A phenylalanine at the edge of a strand, just past a proline-rich loop, is the landmark of this site on a NAC domain-containing protein from flowering plants (Mesangiospermae). Every structure and change in binding below is a computed estimate, and none has been measured.

Target sequence: MSISVNGQSCVPPGFRFHPTEEELLNYYLRKKVTSEKIDLDVIRDVDLNKLEPWDIQEKCRIGSTPQNDWYFFSHKDKKYPTGTRTNRATAAGFWKATGRDKVIYSSVKRIGMRKTLVFYKGRAPHGQKSDWIMHEYRLDDHSDLLSQSNVRTCTRMHREYLSADLCTAFLSTPN

Starting minibinder: MELLKLIKNFKGPAVPDPKDVKEYLKEKAEKEGISEEEAVKEYEKMIKKAMKKLKRMYEYMKQ

Predicted complex (target, then binder):
Amino acid sequence: MSISVNGQSCVPPGFRFHPTEEELLNYYLRKKVTSEKIDLDVIRDVDLNKLEPWDIQEKCRIGSTPQNDWYFFSHKDKKYPTGTRTNRATAAGFWKATGRDKVIYSSVKRIGMRKTLVFYKGRAPHGQKSDWIMHEYRLDDHSDLLSQSNVRTCTRMHREYLSADLCTAFLSTPN
Amino acid sequence: MELLKLIKNFKGPAVPDPKDVKEYLKEKAEKEGISEEEAVKEYEKMIKKAMKKLKRMYEYMKQ
């Protein structure tokens, strides 16, 4: 078995890292906020105020395999500690929340929330909408866990064009 | 023979890409100087090891 940086040894060659929402919340984020060891530890910490989506894409590469999704942890925002429904400015643009936060369940048990944001190029509120999408996951309010860590969210970023909703000619049979 | 069943039953935070798996196996066989059948058997062992390592993940999530 290969030795890997950031725990890639648990992902066989030819597989893509693609956790479910339950795995992101109940395993990755929960272990991260409690400072527990993570077996497939490929999710990096990033500072959203300092990085554009294309910088995140490069920083959050997992191995050499092409990726359609990029994953990272984000920390508490010192300026906006409550952190809900705020625009997140960068040098090139800003992330804007779209829709209402969605509750995430494991079976019938509520385990956390998902916020969806879209990146706009230029200055708020007049930016040009891009195809960069971010799903930001947070645990329900367990203040003891959150107070022990600076980590607030785990995020999946992708481009709308690369989502599987465009079901054209998937290569299923090239024998 | 067993490879397709292992891939379908893989429980982890990852999904297979059949094209990438096939390409990896061809490259492995060439690079290591072994038959494709032998490369497949080694890959099957690798998948089984990965499934064992990730079993702890799912046990943790059951809590």

Each step makes one or more swaps in the incumbent, the best binder so far, and is compared with it.

## Step 1: positions 12, 17 and 50

Binder Gly12 grazes target Glu23, Asp17 makes a backbone hydrogen bond with target Gly14, and Ala50 rests against target Pro12. How do Gly12Glu, Asp17His and Ala50Lys change binding?

They are predicted to erode it severely, and no reliable bound arrangement emerges. A long, charged lysine may not fit where alanine meets the proline, but any of the swaps could be responsible.

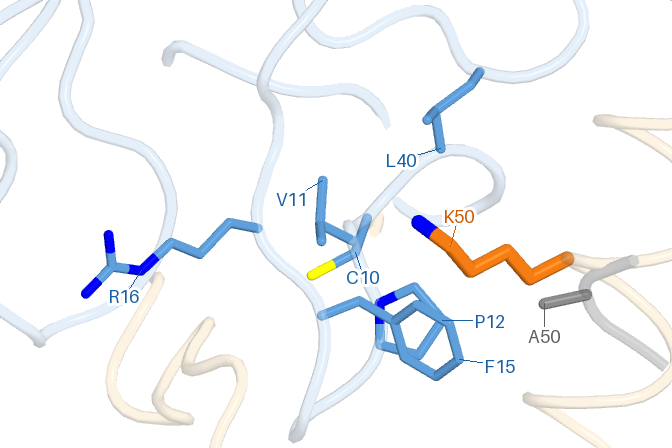
Ala50Lys near target Pro12 and Phe15, with the old side chain gray, the new one orange and target residues blue. Dashes in these pictures mark polar contacts in a single prediction; the discussion ignores those that don't recur across predictions.

## Step 2: positions 13, 56 and 60

Binder Pro13 nestles among target Phe17, Pro19, Tyr28 and Leu40, bonding to the His18 backbone. Arg56 forms a salt bridge with target Asp39, and Tyr60 lies against target Tyr27, Arg30 and Lys31. What happens with Pro13Leu, Arg56Asn and Tyr60Phe?

Predicted binding decreases. Phe60 keeps tyrosine's partners, but Leu13 retains only target Phe17 and Leu40, and neutral Asn56 loses Asp39. The missing backbone bond and salt bridge are both plausible causes.

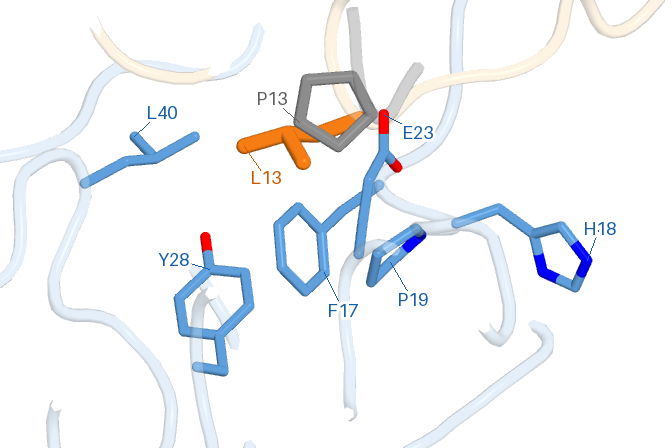
Pro13Leu among target Phe17, His18, Pro19 and Leu40.

## Step 3: positions 14, 22 and 60

Binder Ala14 touches target Val11 and Phe15, Lys22 has no lasting partner, and Tyr60 meets target Tyr27, Arg30 and Lys31. Is a variant with Ala14Ser, Lys22Ile and Tyr60Val worth synthesizing for tighter binding?

No, it is predicted to bind worse. Ser14 trades nonpolar contact for a hydrogen bond to the target Arg16 backbone, Ile22 and Val60 hold nothing, and the binder shifts. Lost hydrophobic surface at 14 or 60 may be the cost.

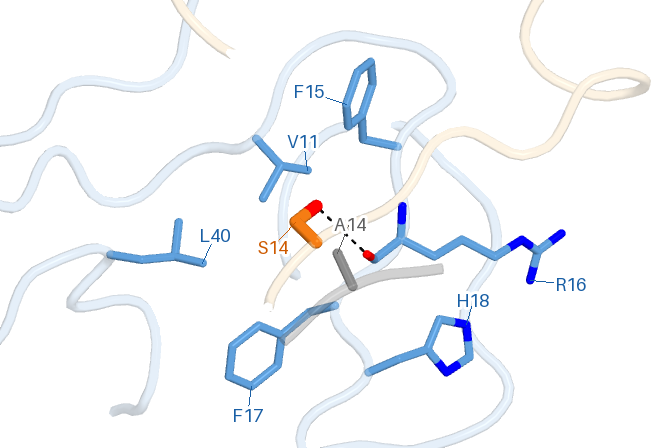
Ala14Ser beside target Val11, Phe15 and Arg16.

## Step 4: position 20

Binder Asp20, in the second helix, sits against target Gly14. Would Asp20Lys make the complex more or less stable?

More stable, by prediction, and this variant becomes the incumbent. Lys20 only brushes target Gly14 and Pro66, so contacts do not explain the gain. The reversal of charge may matter.

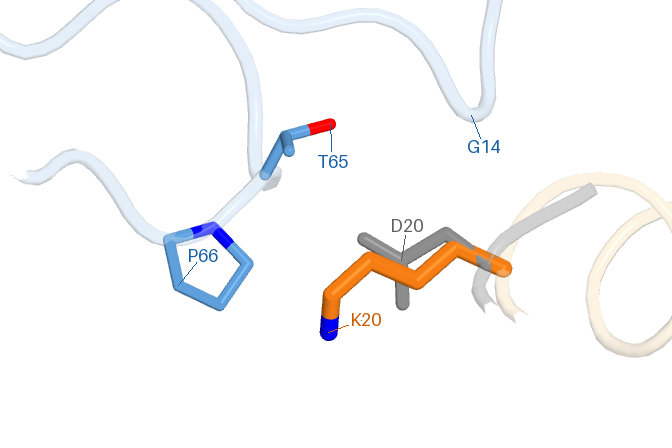
Asp20Lys near target Gly14, Thr65 and Pro66.

## Step 5: positions 13, 17 and 57

Binder Pro13 occupies the patch around target Phe17, Asp17 bonds to target Gly14, and Met57 touches target Glu23 and Tyr27. How do Pro13Ile, Asp17Gln and Met57Ile affect binding?

They leave predicted binding about as it is, so the incumbent stays. Ile13 meets target Phe17, Glu23 and Leu40, and Ile57 meets target Tyr27, Asp39 and Leu40. The backbone bonds at 13 and 17 survive, which may explain the tolerance, though opposing effects could also cancel.

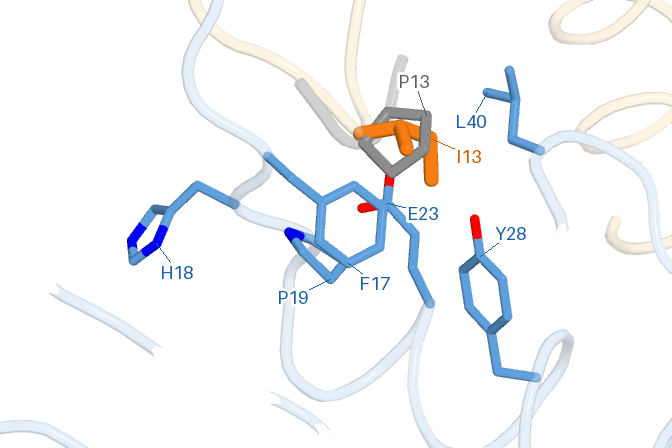
Pro13Ile among target Phe17, His18, Glu23 and Leu40.

## Step 6: position 15

Binder Val15, in the short strand, pairs its backbone with target Arg16 and touches target His18. Suppose you introduce Val15Glu: what happens to binding?

Predicted binding stays put, and the swap is not kept. Glu15 preserves both interactions and adds a salt bridge to target Arg16. Such a pair may earn little because both charges give up favorable contact with water.

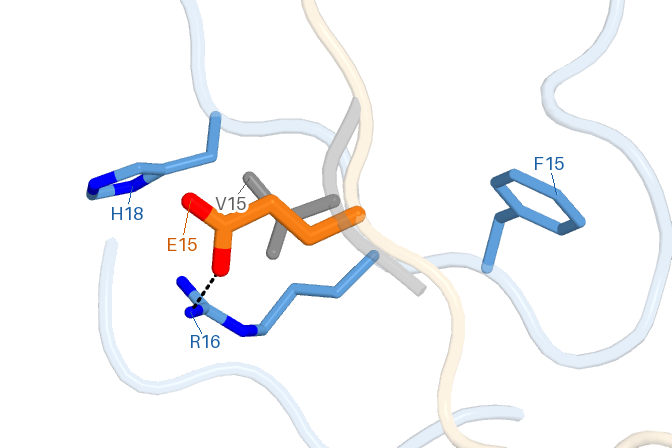
Val15Glu beside target Arg16 and His18.

## Step 7: positions 14, 15 and 47

Binder Ala14 touches target Val11 and Phe15, Val15 pairs with target Arg16, and Ile47 meets target Pro12 and Phe15. Are Ala14Leu, Val15Glu and Ile47Leu together worth making?

Likely yes: predicted binding improves, and all three enter the incumbent. Leu14 reaches further, adding target Pro12 and Leu40, while Leu47 keeps isoleucine's partners and Glu15 bridges to target Arg16. Since Val15Glu alone changed little, better hydrophobic fit from one or both leucines is the likelier explanation.

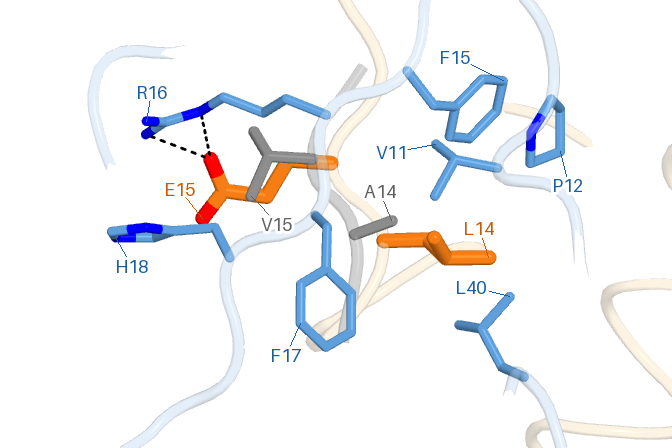
Ala14Leu and Val15Glu along target Val11, Pro12, Phe15, Arg16 and Leu40.

## Step 8: position 57

Binder Met57, on the third helix, contacts target Glu23 and Tyr27. With Met57Tyr, would the complex be more or less stable?

Less stable in the prediction. Tyr57 adds target Tyr28 and a hydrogen bond to Glu23, but binder Tyr58 loses its own bond to that glutamate, and binder Lys53 leaves target Asp39. The rigid ring may fit poorly among its present neighbors.

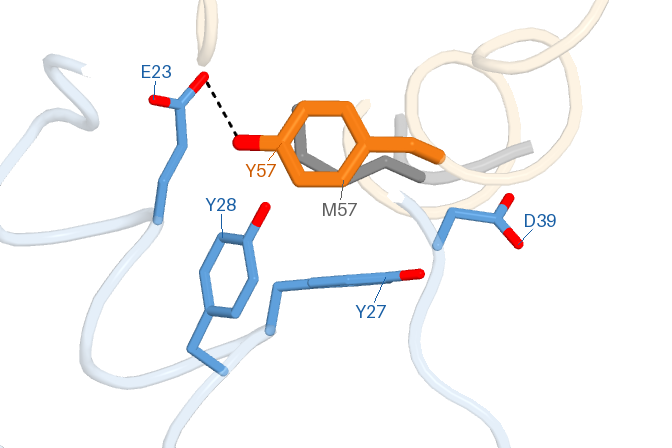
Met57Tyr near target Glu23, Tyr27 and Tyr28.

## Step 9: position 15

Binder Glu15 holds target Arg16 by backbone and salt bridge, and touches target His18. What does Glu15Arg do to binding?

It leaves modelled binding essentially as is, and Glu15 stays. Arg15 gives up the salt bridge, keeps the strand pairing and bonds to the target His18 backbone. With valine, glutamate and arginine performing alike, the backbone probably does the work here.

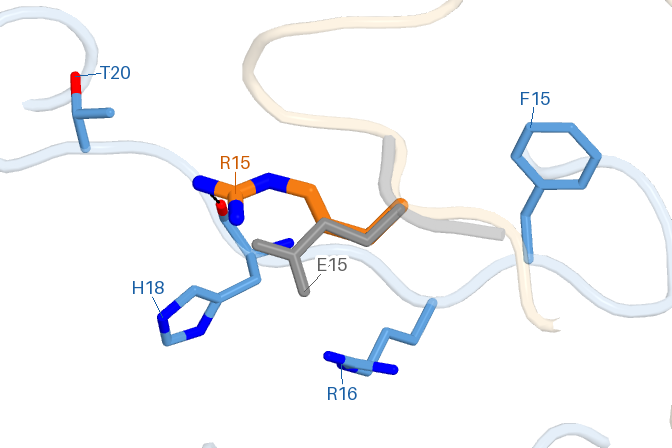
Glu15Arg beside target Arg16 and His18.

## Step 10: position 43

Binder Tyr43 leans on target Pro13 and hydrogen-bonds to its backbone. If you introduce Tyr43Trp, what happens?

Binding is predicted to decrease. Trp43 keeps both interactions and adds target Phe15, yet binder Leu14 and Met46 lose target Pro12. The larger ring may disturb the close fit around this loop.

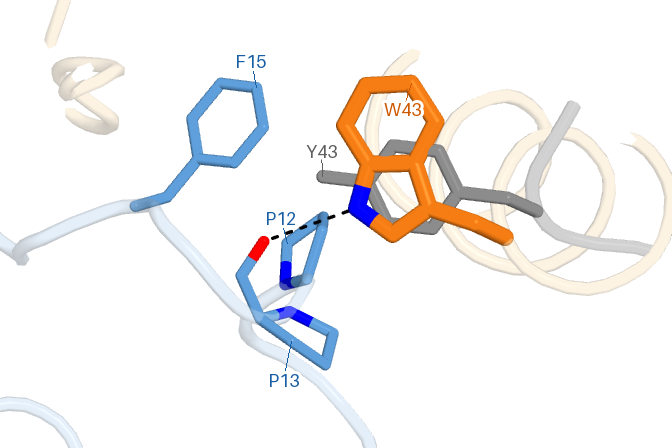
Tyr43Trp against target Pro12, Pro13 and Phe15.

## Step 11: positions 21, 43 and 61

Binder Val21 touches target Gly14 and Phe15, Tyr43 bonds to target Pro13, and Met61 spans target Glu22, Glu23, Asn26 and Tyr27. Do Val21Ser, Tyr43Met and Met61Tyr merit synthesis?

No, the variant is predicted to bind far worse, and its placement on the target becomes uncertain. Serine offers less nonpolar surface, methionine lacks tyrosine's hydroxyl, and a ring at 61 adds bulk. Their separate effects are unknown.

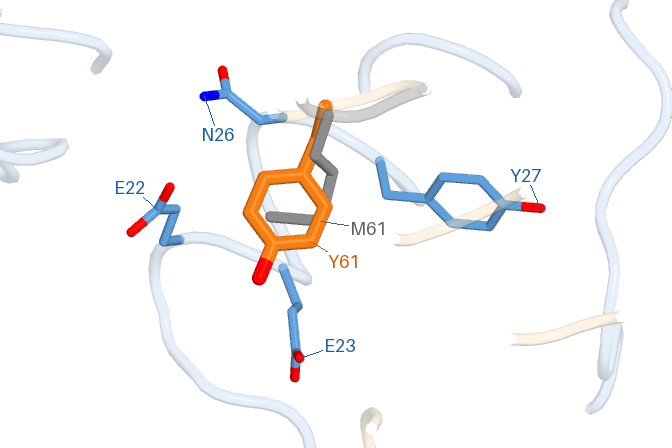
Met61Tyr near target Glu22, Glu23, Asn26 and Tyr27.

## Step 12: positions 2, 13 and 17

Binder Glu2 has no steady partner, Pro13 now touches target Phe17 and Pro19 while bonding to His18, and Asp17 bonds to target Gly14. Would Glu2Lys, Pro13Ile and Asp17Gln make the complex more or less stable?

More stable, as modelled, and all three join the incumbent. Ile13 adds target Glu23, both backbone bonds persist, and Lys2 makes no lasting contact. Binder Met57 shifts from target Glu23 toward Tyr28. Fit or charge could be responsible, since the swaps at 13 and 17 brought no gain in step 5, alongside Met57Ile in an earlier incumbent.

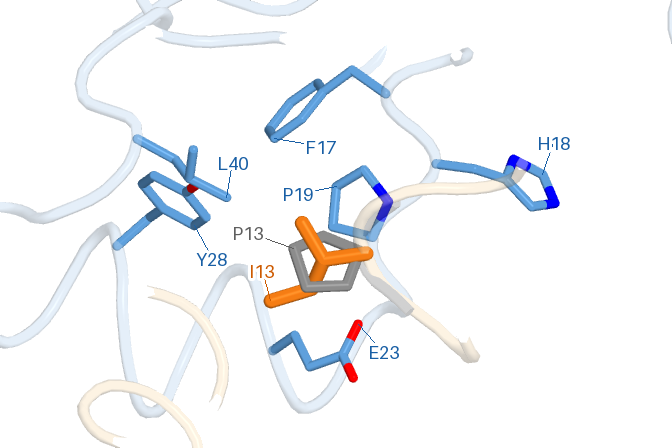
Pro13Ile among target Phe17, His18, Pro19 and Glu23.

## Step 13: positions 7, 13 and 24

Binder Ile7 skims target Phe15, Ile13 contacts target Phe17, Pro19 and Glu23, and Tyr24 rests on target Pro13. How do Ile7Met, Ile13Asn and Tyr24Trp change binding?

They erode it in the prediction. Met7 and Trp24 keep the same partners, while Asn13 gains hydrogen bonds with target Glu23 and Tyr28 but loses Phe17. Binder Leu54 and Met57 also leave target Leu40. Polar bonds may be poor compensation for hydrophobic contact, though no swap is isolated.

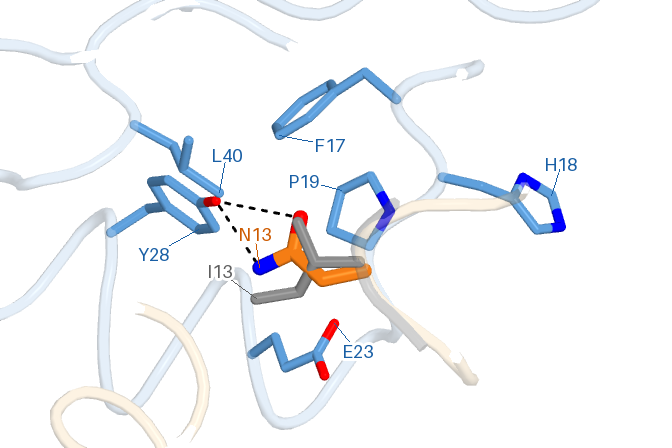
Ile13Asn among target Phe17, Pro19, Glu23 and Tyr28.

## Step 14: positions 15, 47 and 60

Binder Glu15 bridges to target Arg16, Leu47 touches target Pro12 and Phe15, and Tyr60 meets target Tyr27 and Lys31. What follows from introducing Glu15Arg, Leu47Phe and Tyr60Trp?

Computed binding decreases. Arg15 loses the salt bridge, Phe47 loses target Pro12, and Trp60 adds target Arg30. Glu15Arg was neutral earlier, so suspicion falls on the larger rings.

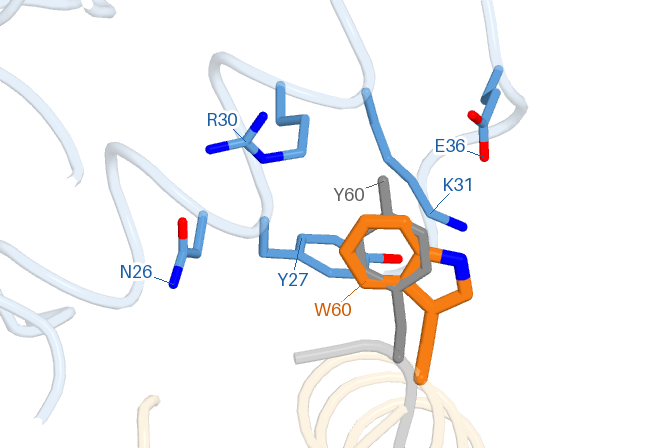
Tyr60Trp beside target Tyr27, Arg30 and Lys31.

## Step 15: position 47

Binder Leu47 contacts both target Pro12 and Phe15. Is Leu47Phe alone worth synthesizing?

No, it is expected to bind worse. Phe47 keeps target Phe15 but again loses Pro12, and binder Leu54 leaves target Leu40. A branched aliphatic side chain seems to fit here better than a flat ring, which could also account for step 14.

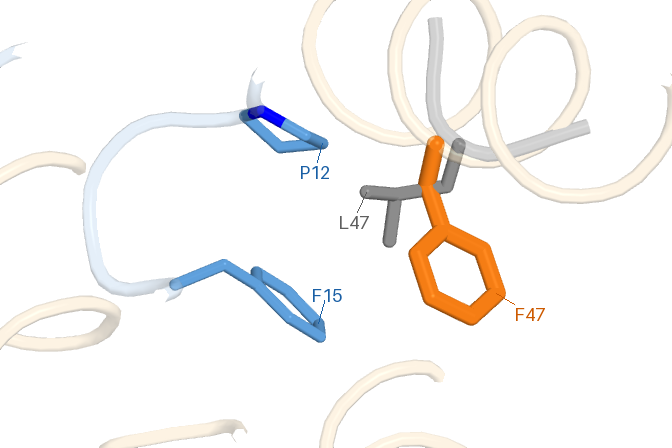
Leu47Phe against target Pro12 and Phe15.

## Step 16: position 57

Binder Met57 now reaches target Tyr27, Tyr28, Asp39 and Leu40. Would Met57Phe leave the complex more or less stable?

Much less stable, the prediction says. Phe57 touches only target Glu23 and Tyr27. As in step 8, binder Tyr58 loses its bond to target Glu23 and Lys53 leaves target Asp39. In these surroundings, a ring apparently cannot follow methionine's flexible path.

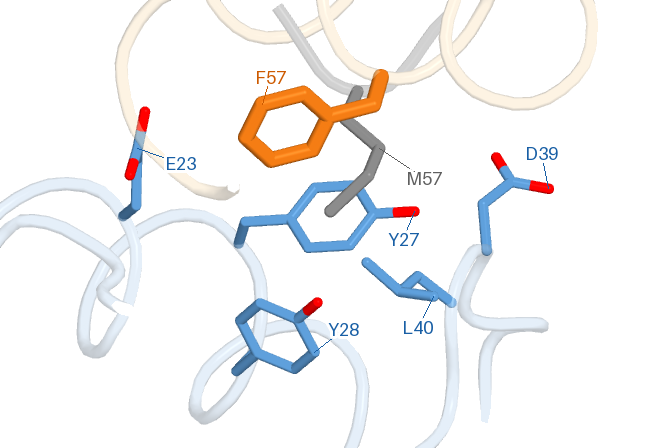
Met57Phe among target Glu23, Tyr27, Tyr28, Asp39 and Leu40.

## Step 17: positions 12, 14 and 17

Binder Gly12 grazes target His18, Leu14 contacts target Val11, Pro12 and Leu40, and Gln17 bonds to target Gly14. How do Gly12Gln, Leu14Ile and Gln17Glu affect binding?

They weaken predicted binding. Gln12 makes only glancing contacts, Glu17 keeps the backbone bond, and Ile14 exchanges target Pro12 and Leu40 for Phe15 and Phe17. Altered branching, lost glycine flexibility or the added negative charge could each contribute.

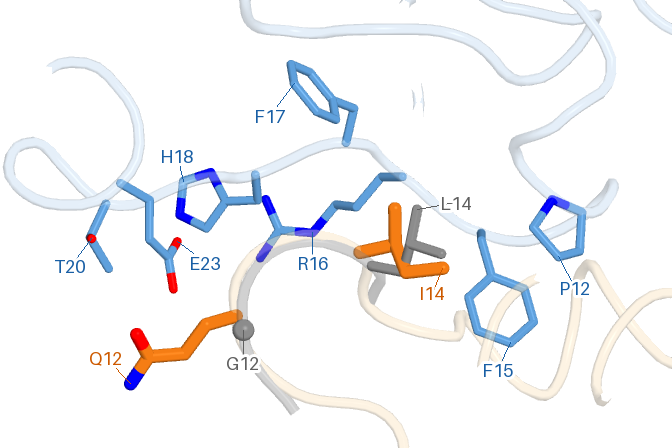
Leu14Ile and Gly12Gln near target Pro12, Phe15, Phe17 and His18.

## Step 18: positions 15, 57 and 58

Binder Glu15 bridges to target Arg16, Met57 stretches from target Tyr27 to Leu40, and Tyr58 hydrogen-bonds to target Glu23. Suppose you combine Glu15Gly, Met57Phe and Tyr58Gln: what happens?

Predicted binding stays about level, and the incumbent remains. Gly15 keeps the strand pairing, Phe57 touches target Glu23, Tyr27 and Leu40, and Gln58 has no steady partner. The accompanying swaps offset the large penalty of Met57Phe, perhaps because removing the neighboring tyrosine lets the ring settle.

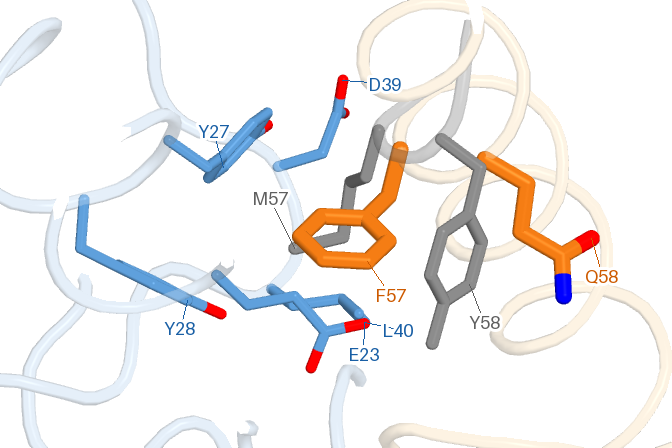
Met57Phe and Tyr58Gln near target Glu23, Tyr27 and Leu40.

## The resulting design

The best design comes from step 12 and carries Glu2Lys, Pro13Ile, Ala14Leu, Val15Glu, Asp17Gln, Asp20Lys and Ile47Leu. It is predicted to bind far better than the start, with a confidently modelled interface.

Final sequence: MKLLKLIKNFKGILEPQPKKVKEYLKEKAEKEGISEEEAVKEYEKMLKKAMKKLKRMYEYMKQ

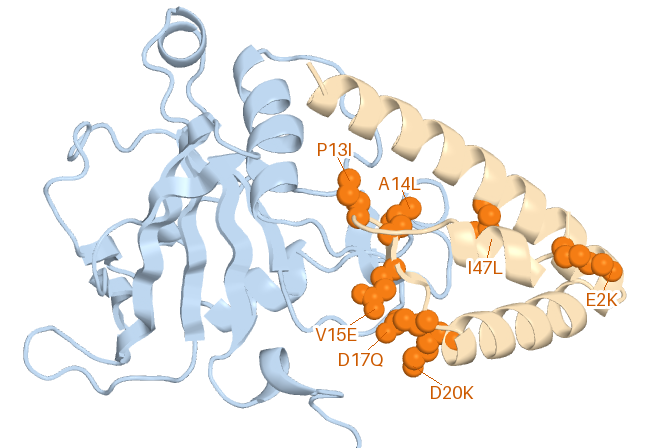
The final complex, with the target pale blue, the binder pale orange and side chains that differ from the start as orange spheres.

The predictions favor a binder whose positions 13, 15 and 17 make backbone bonds with target His18, Arg16 and Gly14. Isoleucine or proline suits 13, while 15 accepts varied side chains. Lysine is preferred over aspartate at 20.

Around the target's stretch from Val11 to Phe15, they favor closely fitted nonpolar residues: binder Leu14, Val21, Met46, Leu47 and Ala50, with Tyr24 and Tyr43 against target Pro13. Toward the target's helix and Asp39, the favored design keeps flexible Met57 and Met61, aromatic Tyr58 and Tyr60, and the Arg56 salt bridge, though several of these are never changed alone.

The predictions disfavor tryptophan at 43, phenylalanine at 47, and a ring at 57 while Tyr58 remains. Variants with polar residues at 13 or 14, or without Gly12, also fare worse, but always alongside other swaps. An extra hydrogen bond or salt bridge does not by itself promise tighter predicted binding.